The target was a transcriptional regulator of the PadR family (Acidobacterial type) from Exiguobacterium, or possibly one domain of it.

Target sequence: MPRNDTIELGELTDSMFYILLALTEPRHGYLIMQFVEELTAGRMQIGPASMYTIIKKLVAAGLIHPLDGDGKKKSYLITDAGRDLLRDDVKRRQAIVEDARFILEGEGHV

Its site comprised a helix bearing Y30, M33 and E37, another bearing P48, M51, Y52 and I55, and loops supplying H28, K73 and K74. A 67-residue minibinder faced it with two helices and served as the first baseline.

Starting binder: SNREEAIRLLRQAEELDRRRRVAVRKLRALEAAGMEGSPEYKRLRRQRERIEEQFDDLFDELMEVAQ

A model of the two together, with the target as the first chain:
Amino acid sequence: MPRNDTIELGELTDSMFYILLALTEPRHGYLIMQFVEELTAGRMQIGPASMYTIIKKLVAAGLIHPLDGDGKKKSYLITDAGRDLLRDDVKRRQAIVEDARFILEGEGHV
Amino acid sequence: SNREEAIRLLRQAEELDRRRRVAVRKLRALEAAGMEGSPEYKRLRRQRERIEEQFDDLFDELMEVAQ
């Protein structure tokens, strides 16, 4: 339940965030996992169960859609709604980082 | 049932992914050693590619069952 509530609030888990990044271009199942691992230099490794669950949720939420798999592996691609949510989540993450940096680096310069 | 089939397919996908990670670790070690041309590197790359193909076929089946 918490993950569905997160999407409705315009928030992405880290795994959802990286899977959406991977699907800004068409990718089939294994390439999604490979892309995320390479992009993050190994910091994020998405397993098959997580990928299965997340892809189901993202399709159901209209954030990605499957592409034709006739004679090819089934690929997925981000929708316009998915791109908008991704952009909004980037802004949310930037604000969080700025808040933390203000405290940690500035020690409340007043 | 579709749920039981999805669980079975997920277990197989997890096993394929574990085998792939072993191959990738070995490939990365050989790359760090400058041995991309070695027979062992080529064998491991083909093994990894075969596992990836099996995974993609299995994952496609899994997503069909889940519909």

All structures and effects on binding were computed, not measured.

## Mutant 1: positions 10, 21 and 66

The changes were L10M, R21S and A66W. In the first binder helix, L10 touched target A49 and Y52, and R21 paired with target E37; in the second, A66 met target Y52 and K56. The predicted effect was negative, and the baseline stayed. M10 added target P48 and W66 kept alanine's partners, but S21 lost the salt bridge. That loss or tryptophan's bulk may have been responsible.

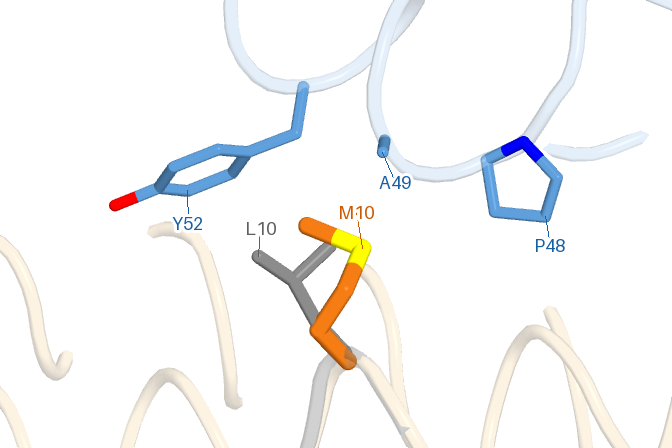
L10M beside target P48, A49 and Y52, with the old side chain gray, the new one orange and target residues blue. Only one of the repeated predictions is pictured each time, with dashes for its possible hydrogen bonds; the description keeps to bonds found in a majority of the models.

## Mutant 2: positions 17, 39 and 66

D17H, P39D and A66S came next. Binder D17 lay against target P48, A66 against target Y52 and K56, and P39 away from the interface. A predicted gain made this the baseline. H17 also reached target M33, while D39 and S66 added no partners. A ring plausibly suited this nonpolar patch better than a carboxylate.

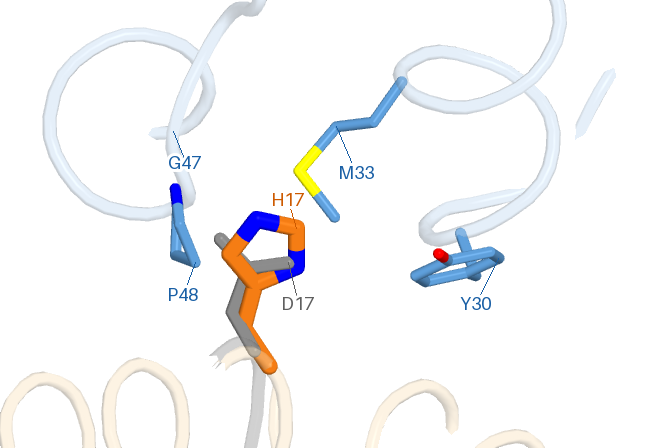
D17H with target Y30, M33 and P48.

## Mutant 3: positions 13, 14 and 53

This mutant combined A13K, E14A and E53A. Binder A13 and E53 grazed target P48 and K73, respectively; E14 touched P48 and hydrogen-bonded to the target backbone at A49. The predicted loss was large, and the changes were dropped. No reliable complex emerged, so contacts offered no explanation, although all three changes made the binder more positive.

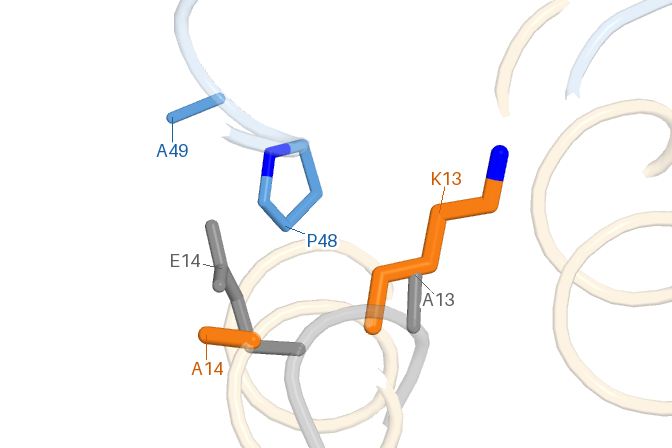
E14A and A13K near target P48 and A49.

## Mutant 4: positions 17, 59, 63 and 64

H17I, F59Y, M63F and E64W were tried together. Binder H17 covered target M33 and P48, F59 and M63 shared target Y52 and I55, F59 also met target M51, and E64 brushed target K74. The set was expected to hurt badly and was discarded. I17 exchanged P48 for target Y30, Y59 left I55 and hydrogen-bonded to the target backbone, F63 kept its partners, and W64 found none. Larger side chains may have crowded the nonpolar center.

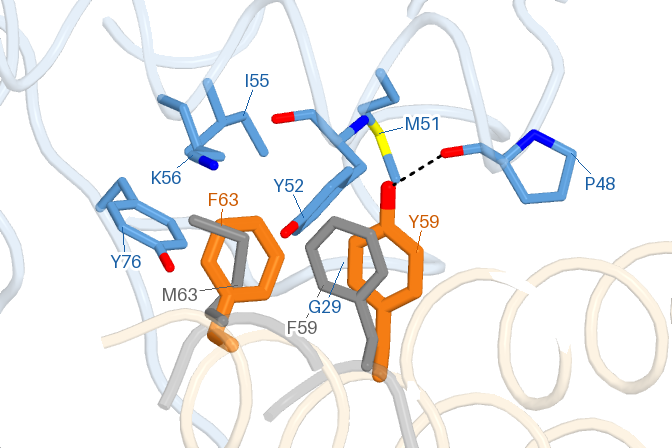
F59Y and M63F among target P48, M51, Y52 and I55.

## Mutant 5: positions 14, 52 and 62

E14Q, E52Y and L62K replaced binder residues touching target P48 and A49, Y30, and Y52, respectively. The predicted effect was strongly negative, leaving the baseline in place. The binder could not be positioned with confidence. Removing two acids and putting a charge in place of leucine were possible causes.

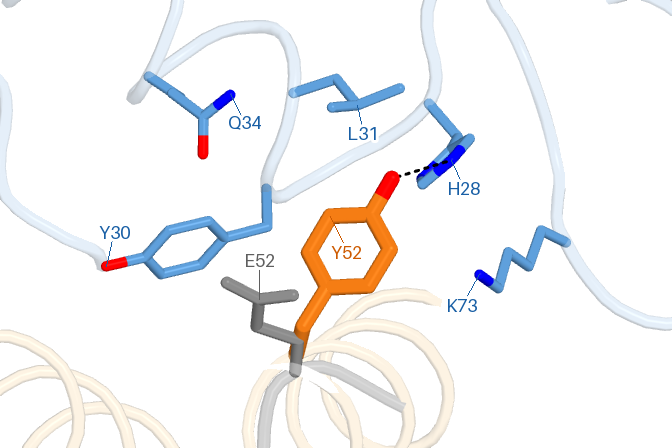
E52Y near target H28, Y30 and Q34.

## Mutant 6: positions 13, 20, 53 and 66

The changes were A13V, R20H, E53D and S66L. Binder R20 hydrogen-bonded to target Y30, S66 rested on target Y52 and K56, and A13 and E53 skimmed target P48 and K73. Predicted binding was essentially unchanged, and none was retained. H20 preserved the hydrogen bond and the others made only glancing contacts, suggesting tolerant edge positions.

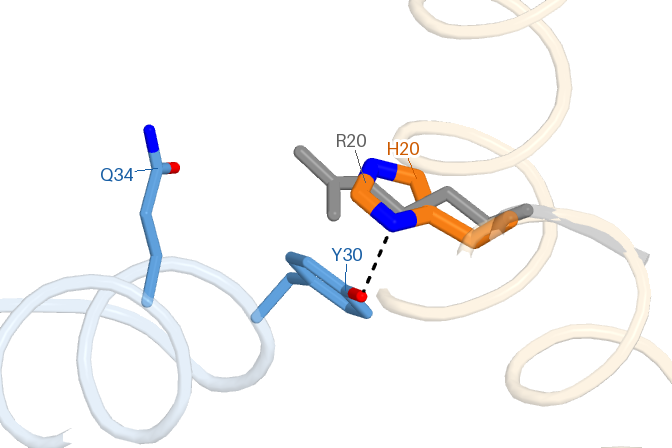
R20H beside target Y30 and Q34.

## Mutant 7: positions 20, 52, 56 and 62

R20V, E52F, D56Y and L62F were introduced. Binder R20 and E52 flanked target Y30, and L62 met target Y52. Binder D56 hydrogen-bonded to target H28 and the Y30 backbone and formed a salt bridge with target K73. A large predicted loss ruled the set out. V20, F52 and F62 kept their neighbors, though V20 could not hydrogen-bond. Y56 retained the H28 bond but lost the backbone bond and salt bridge, suggesting that a ring could not replace the carboxylate.

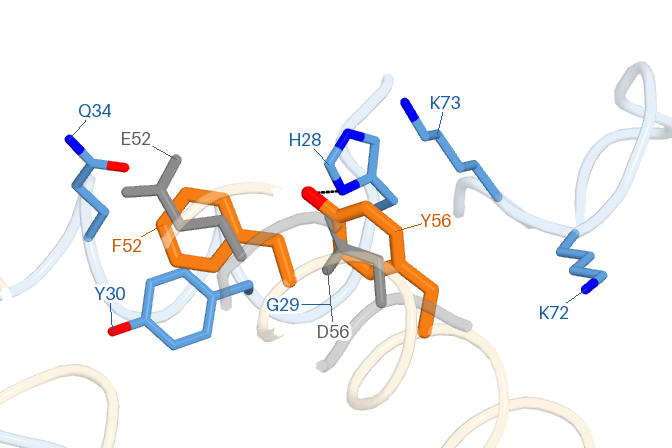
D56Y and E52F with target H28, Y30 and K73.

## Mutant 8: positions 20 and 57

R20A removed the binder arginine bonded to target Y30, and D57I replaced an acid with no lasting target contact. The pair was expected to help and entered the baseline. A20 still touched Y30, binder H17 now reached it too, and binder R21 regained its salt bridge with target E37. I57 had no steady partner. The smaller residue at 20 may have let its neighbors settle closer.

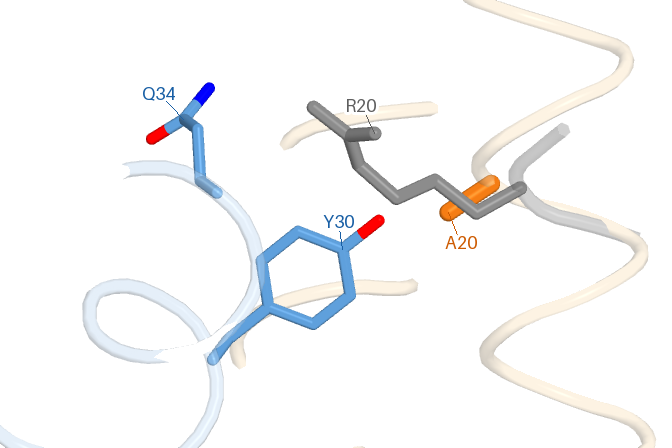
R20A next to target Y30 and Q34.

## Mutant 9: positions 52 and 60

E52N and D60Q turned two binder acids into amides. E52 had touched target Y30, and D60 had hydrogen-bonded to the target backbone at K74. The predicted effect was negative, so neither was kept. N52 gained a hydrogen bond to Y30 and Q60 one to the target K73 backbone, but binder H17 and A20 lost Y30. The added bonds apparently did not repay the lost packing.

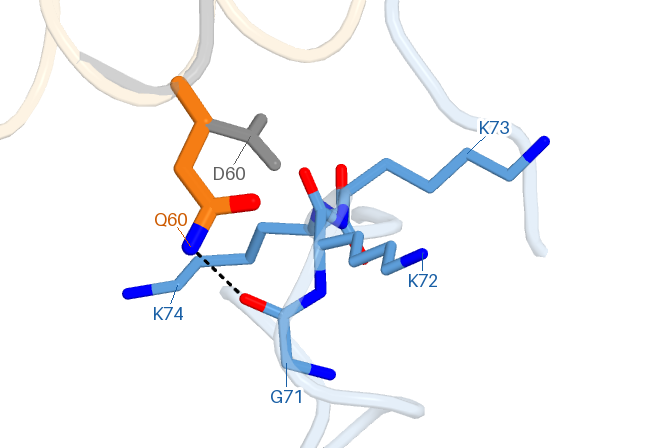
D60Q along target K72, K73 and K74.

## Mutant 10: positions 53, 55 and 56

This mutant carried E53Q, F55Y and D56E. Binder F55 nestled among target Y30, M33, P48 and M51; D56 bonded to target H28 and the Y30 backbone; E53 grazed target K73. The changes were expected to hurt severely and were set aside. Y55 lost M51, while Q53 and E56 lost K73, although E56 gained a backbone bond to target G29. An added hydroxyl and a longer acid may both have fitted poorly.

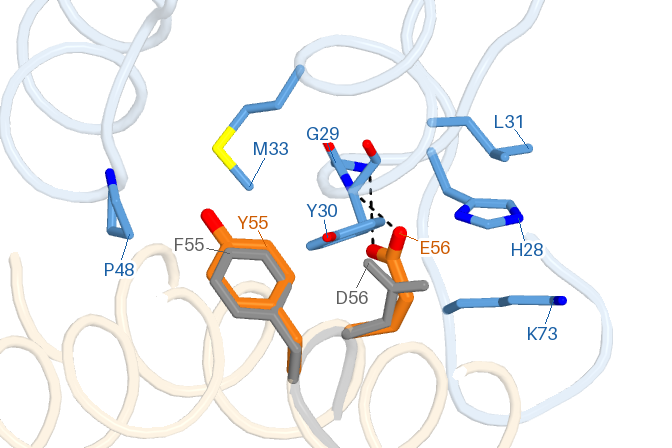
D56E and F55Y with target H28, Y30, M33 and P48.

## Mutant 11: positions 10, 53 and 66

The changes were L10V, E53D and S66T. Binder L10 touched target P48 and A49, E53 brushed target K73, and S66 met target K56 and hydrogen-bonded to target Y52. The predicted effect was neutral, and the baseline stood. V10 lost P48, D53 formed a salt bridge with K73, and T66 added a hydrogen bond to K56, perhaps an even trade.

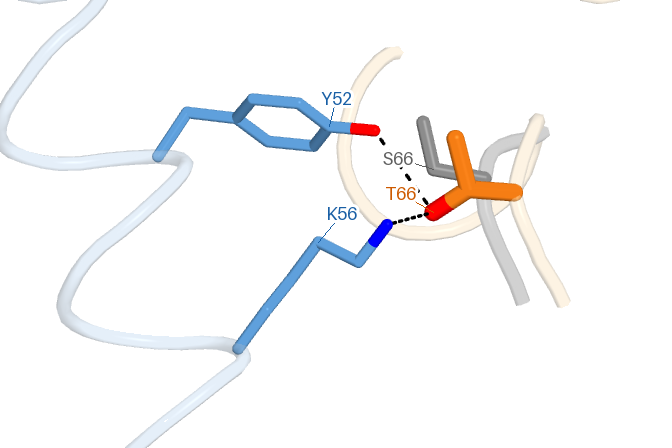
S66T beside target Y52 and K56.

## Mutant 12: positions 10, 14 and 60

L10M, E14N and D60T were combined. Binder L10 and E14 shared target P48, and D60 bonded to the target K74 backbone. With little predicted difference, the baseline was retained. M10 reached target Y52, N14 made only light contact, and T60 kept the backbone bond, suggesting that this bond needed no charge.

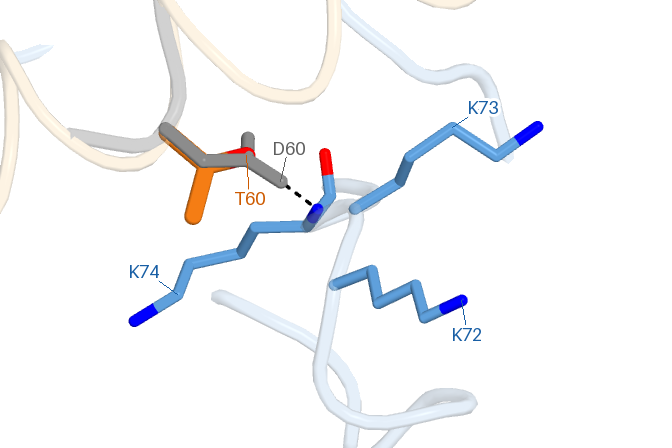
D60T with target K72, K73 and K74.

## Mutant 13: positions 20, 52, 60 and 63

A20R, E52M, D60S and M63I followed. Binder A20 and E52 touched target Y30, D60 held target K74, and M63 spanned target Y52, I55 and K56. A predicted loss excluded them. M52 and S60 kept their partners, but I63 lost K56. R20 bonded to target Q34, while binder H17 lost target M33 and binder R21 lost target E37 and Q45. The restored arginine may have displaced these neighbors.

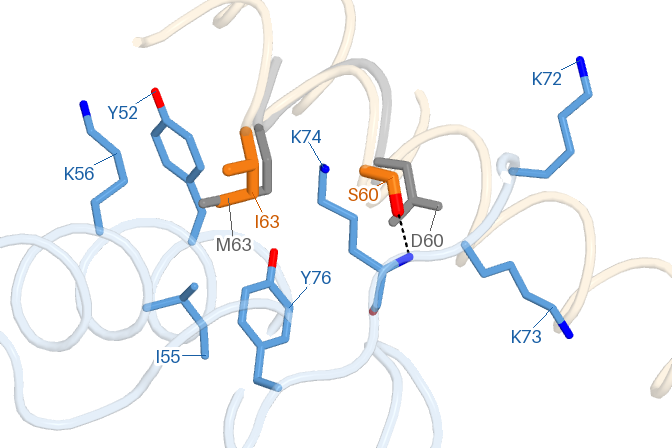
M63I and D60S near target Y52, I55, K56 and K74.

## Mutant 14: positions 14, 53, 56 and 59

The changes were E14A, E53P, D56E and F59L. Binder E14 touched target P48, E53 skimmed target K73, D56 bonded to target H28 and Y30, and F59 covered target M51, Y52 and I55. The predicted effect was sharply negative, and nothing was carried forward. A14 loosened, E56 lost the H28 hydrogen bond, and L59 retained only M51. Leucine probably underfilled the space, and proline may have distorted the second binder helix.

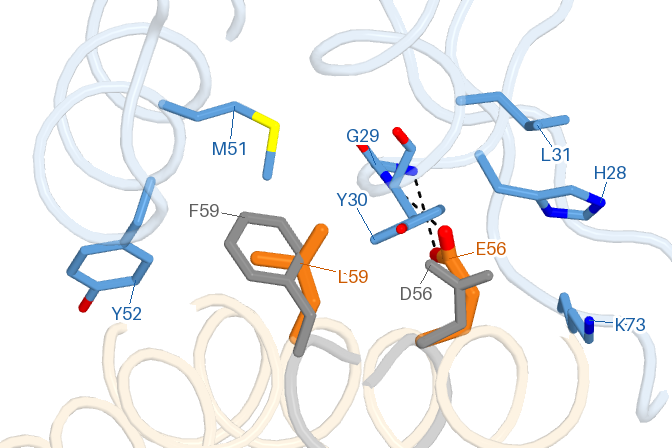
D56E and F59L with target H28, Y30, M51 and Y52.

## Mutant 15: positions 13, 56 and 63

A13G, D56H and M63Y altered binder residues that grazed target P48, bonded to target H28 and Y30, and spanned target Y52, I55 and K56, respectively. The predicted loss was steep, and the baseline held. No dependable binding arrangement was found. Losing the aspartate, crowding position 63 or weakening a helix with glycine could each have contributed.

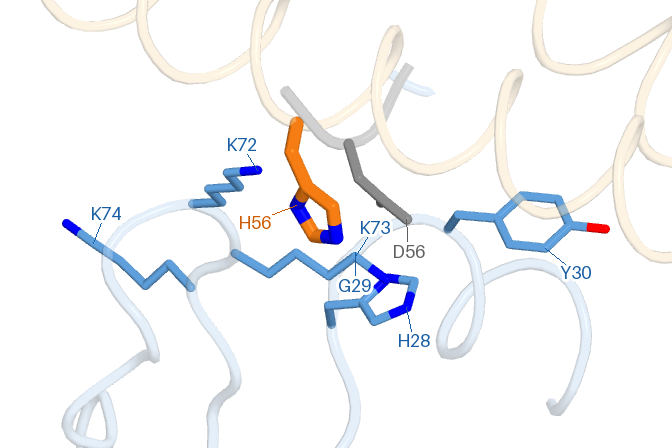
D56H near target H28, Y30 and K73.

## Mutant 16: positions 20, 52, 55 and 56

A20P, E52K, F55Y and D56I each replaced a binder residue touching target Y30. They were expected to hurt greatly and were not adopted. The modelled complex was too uncertain to interpret, but isoleucine could not supply aspartate's hydrogen bonds, and proline tends to disrupt helices.

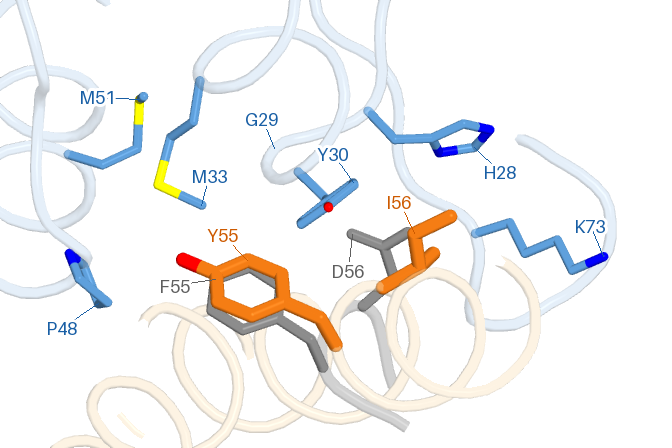
F55Y and D56I among target H28, Y30, M33 and M51.

## Mutant 17: positions 10, 13, 52 and 60

This mutant joined L10M, A13L, E52A and D60T. Binder L10 and A13 lay by target P48, E52 on target Y30, and D60 on target K74. The predicted effect was positive, and all four entered the baseline. M10 added target Y52, while the others kept their partners. Elsewhere, binder R48 bonded to target Q34 and binder E53 paired with target K73, though binder D56 lost its bond to target H28. Since L10M and D60T had appeared in neutral mutant 12, A13L or E52A may have mattered, but neither was isolated.

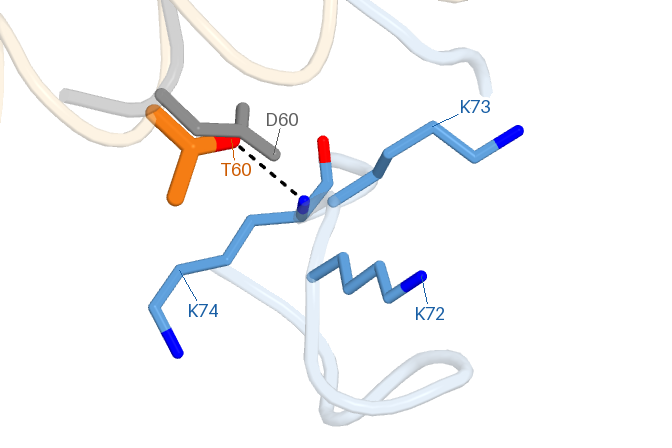
D60T against target K72, K73 and K74.

## Mutant 18: positions 4, 21 and 24

The changes were E4A, R21E and V24N. Binder R21 paired with target E37 and hydrogen-bonded to target Q45, V24 brushed target Y30, and E4 had no steady partner. Predicted binding hardly moved, so the baseline remained. A4 and N24 added nothing, and E21 placed a like charge beside E37. The salt bridge thus seemed dispensable, perhaps because it was exposed to water.

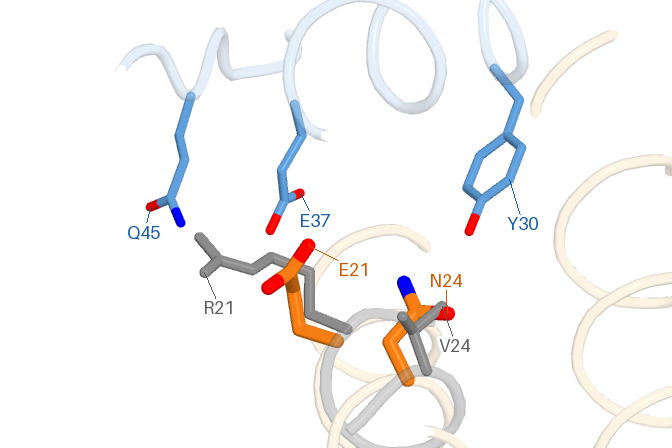
R21E and V24N near target Y30, E37 and Q45.

## Mutant 19: positions 21 and 59

R21Y and F59M replaced the binder arginine engaging target E37 and Q45 and the phenylalanine on target M51 and Y52. The result was a predicted loss, and both were rejected. Y21 made no lasting contact, while M59 kept both partners. As R21E had been tolerated, losing the rigid ring at 59 was the likelier cause.

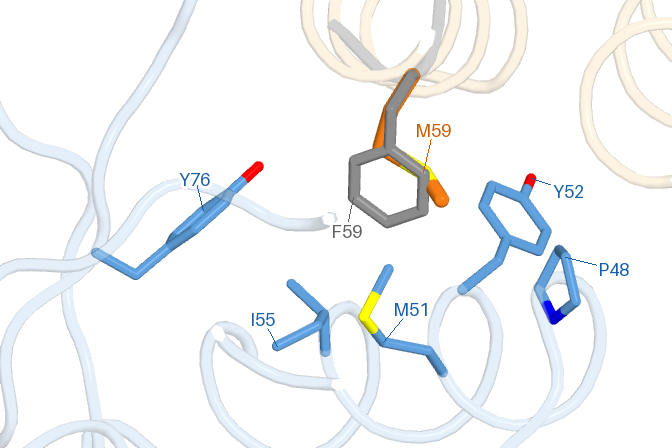
F59M with target M51, Y52 and I55.

## What the predictions favored

Mutant 17 was the best design, with a confidently modelled interface and a large predicted gain over the start. It carried L10M, A13L, D17H, R20A, P39D, E52A, D57I, D60T and A66S.

Final binder: SNREEAIRLMRQLEELHRRARVAVRKLRALEAAGMEGSDEYKRLRRQRERIAEQFDILFTELMEVSQ

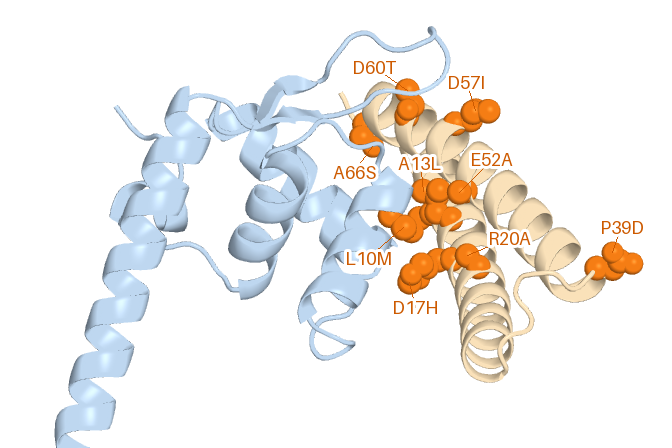
The final complex, with the target pale blue, the binder pale orange and side chains that differ from the start as orange spheres.

The predictions favored a nonpolar center on the second binder helix: phenylalanines at 55 and 59, leucine at 62 and methionine at 63, covering target Y30, M33, P48, M51, Y52 and I55. Beside it, they favored the short acid D56 against the target backbone at G29 and Y30. Every mutant altering one of these five positions brought a predicted loss, although always with accompanying changes.

Around this center, the preferred binder residues were histidine at 17 over target M33 and P48, alanines at 20 and 52 beside target Y30, an acid at 53 near target K73, and threonine or aspartate at 60 to bond with the target K74 backbone. Binder positions 10, 21 and 66 allowed some variety. The predictions argued against resizing the central side chains, adding hydroxyls to the phenylalanines, placing prolines within the helices, or trading packing for extra hydrogen bonds.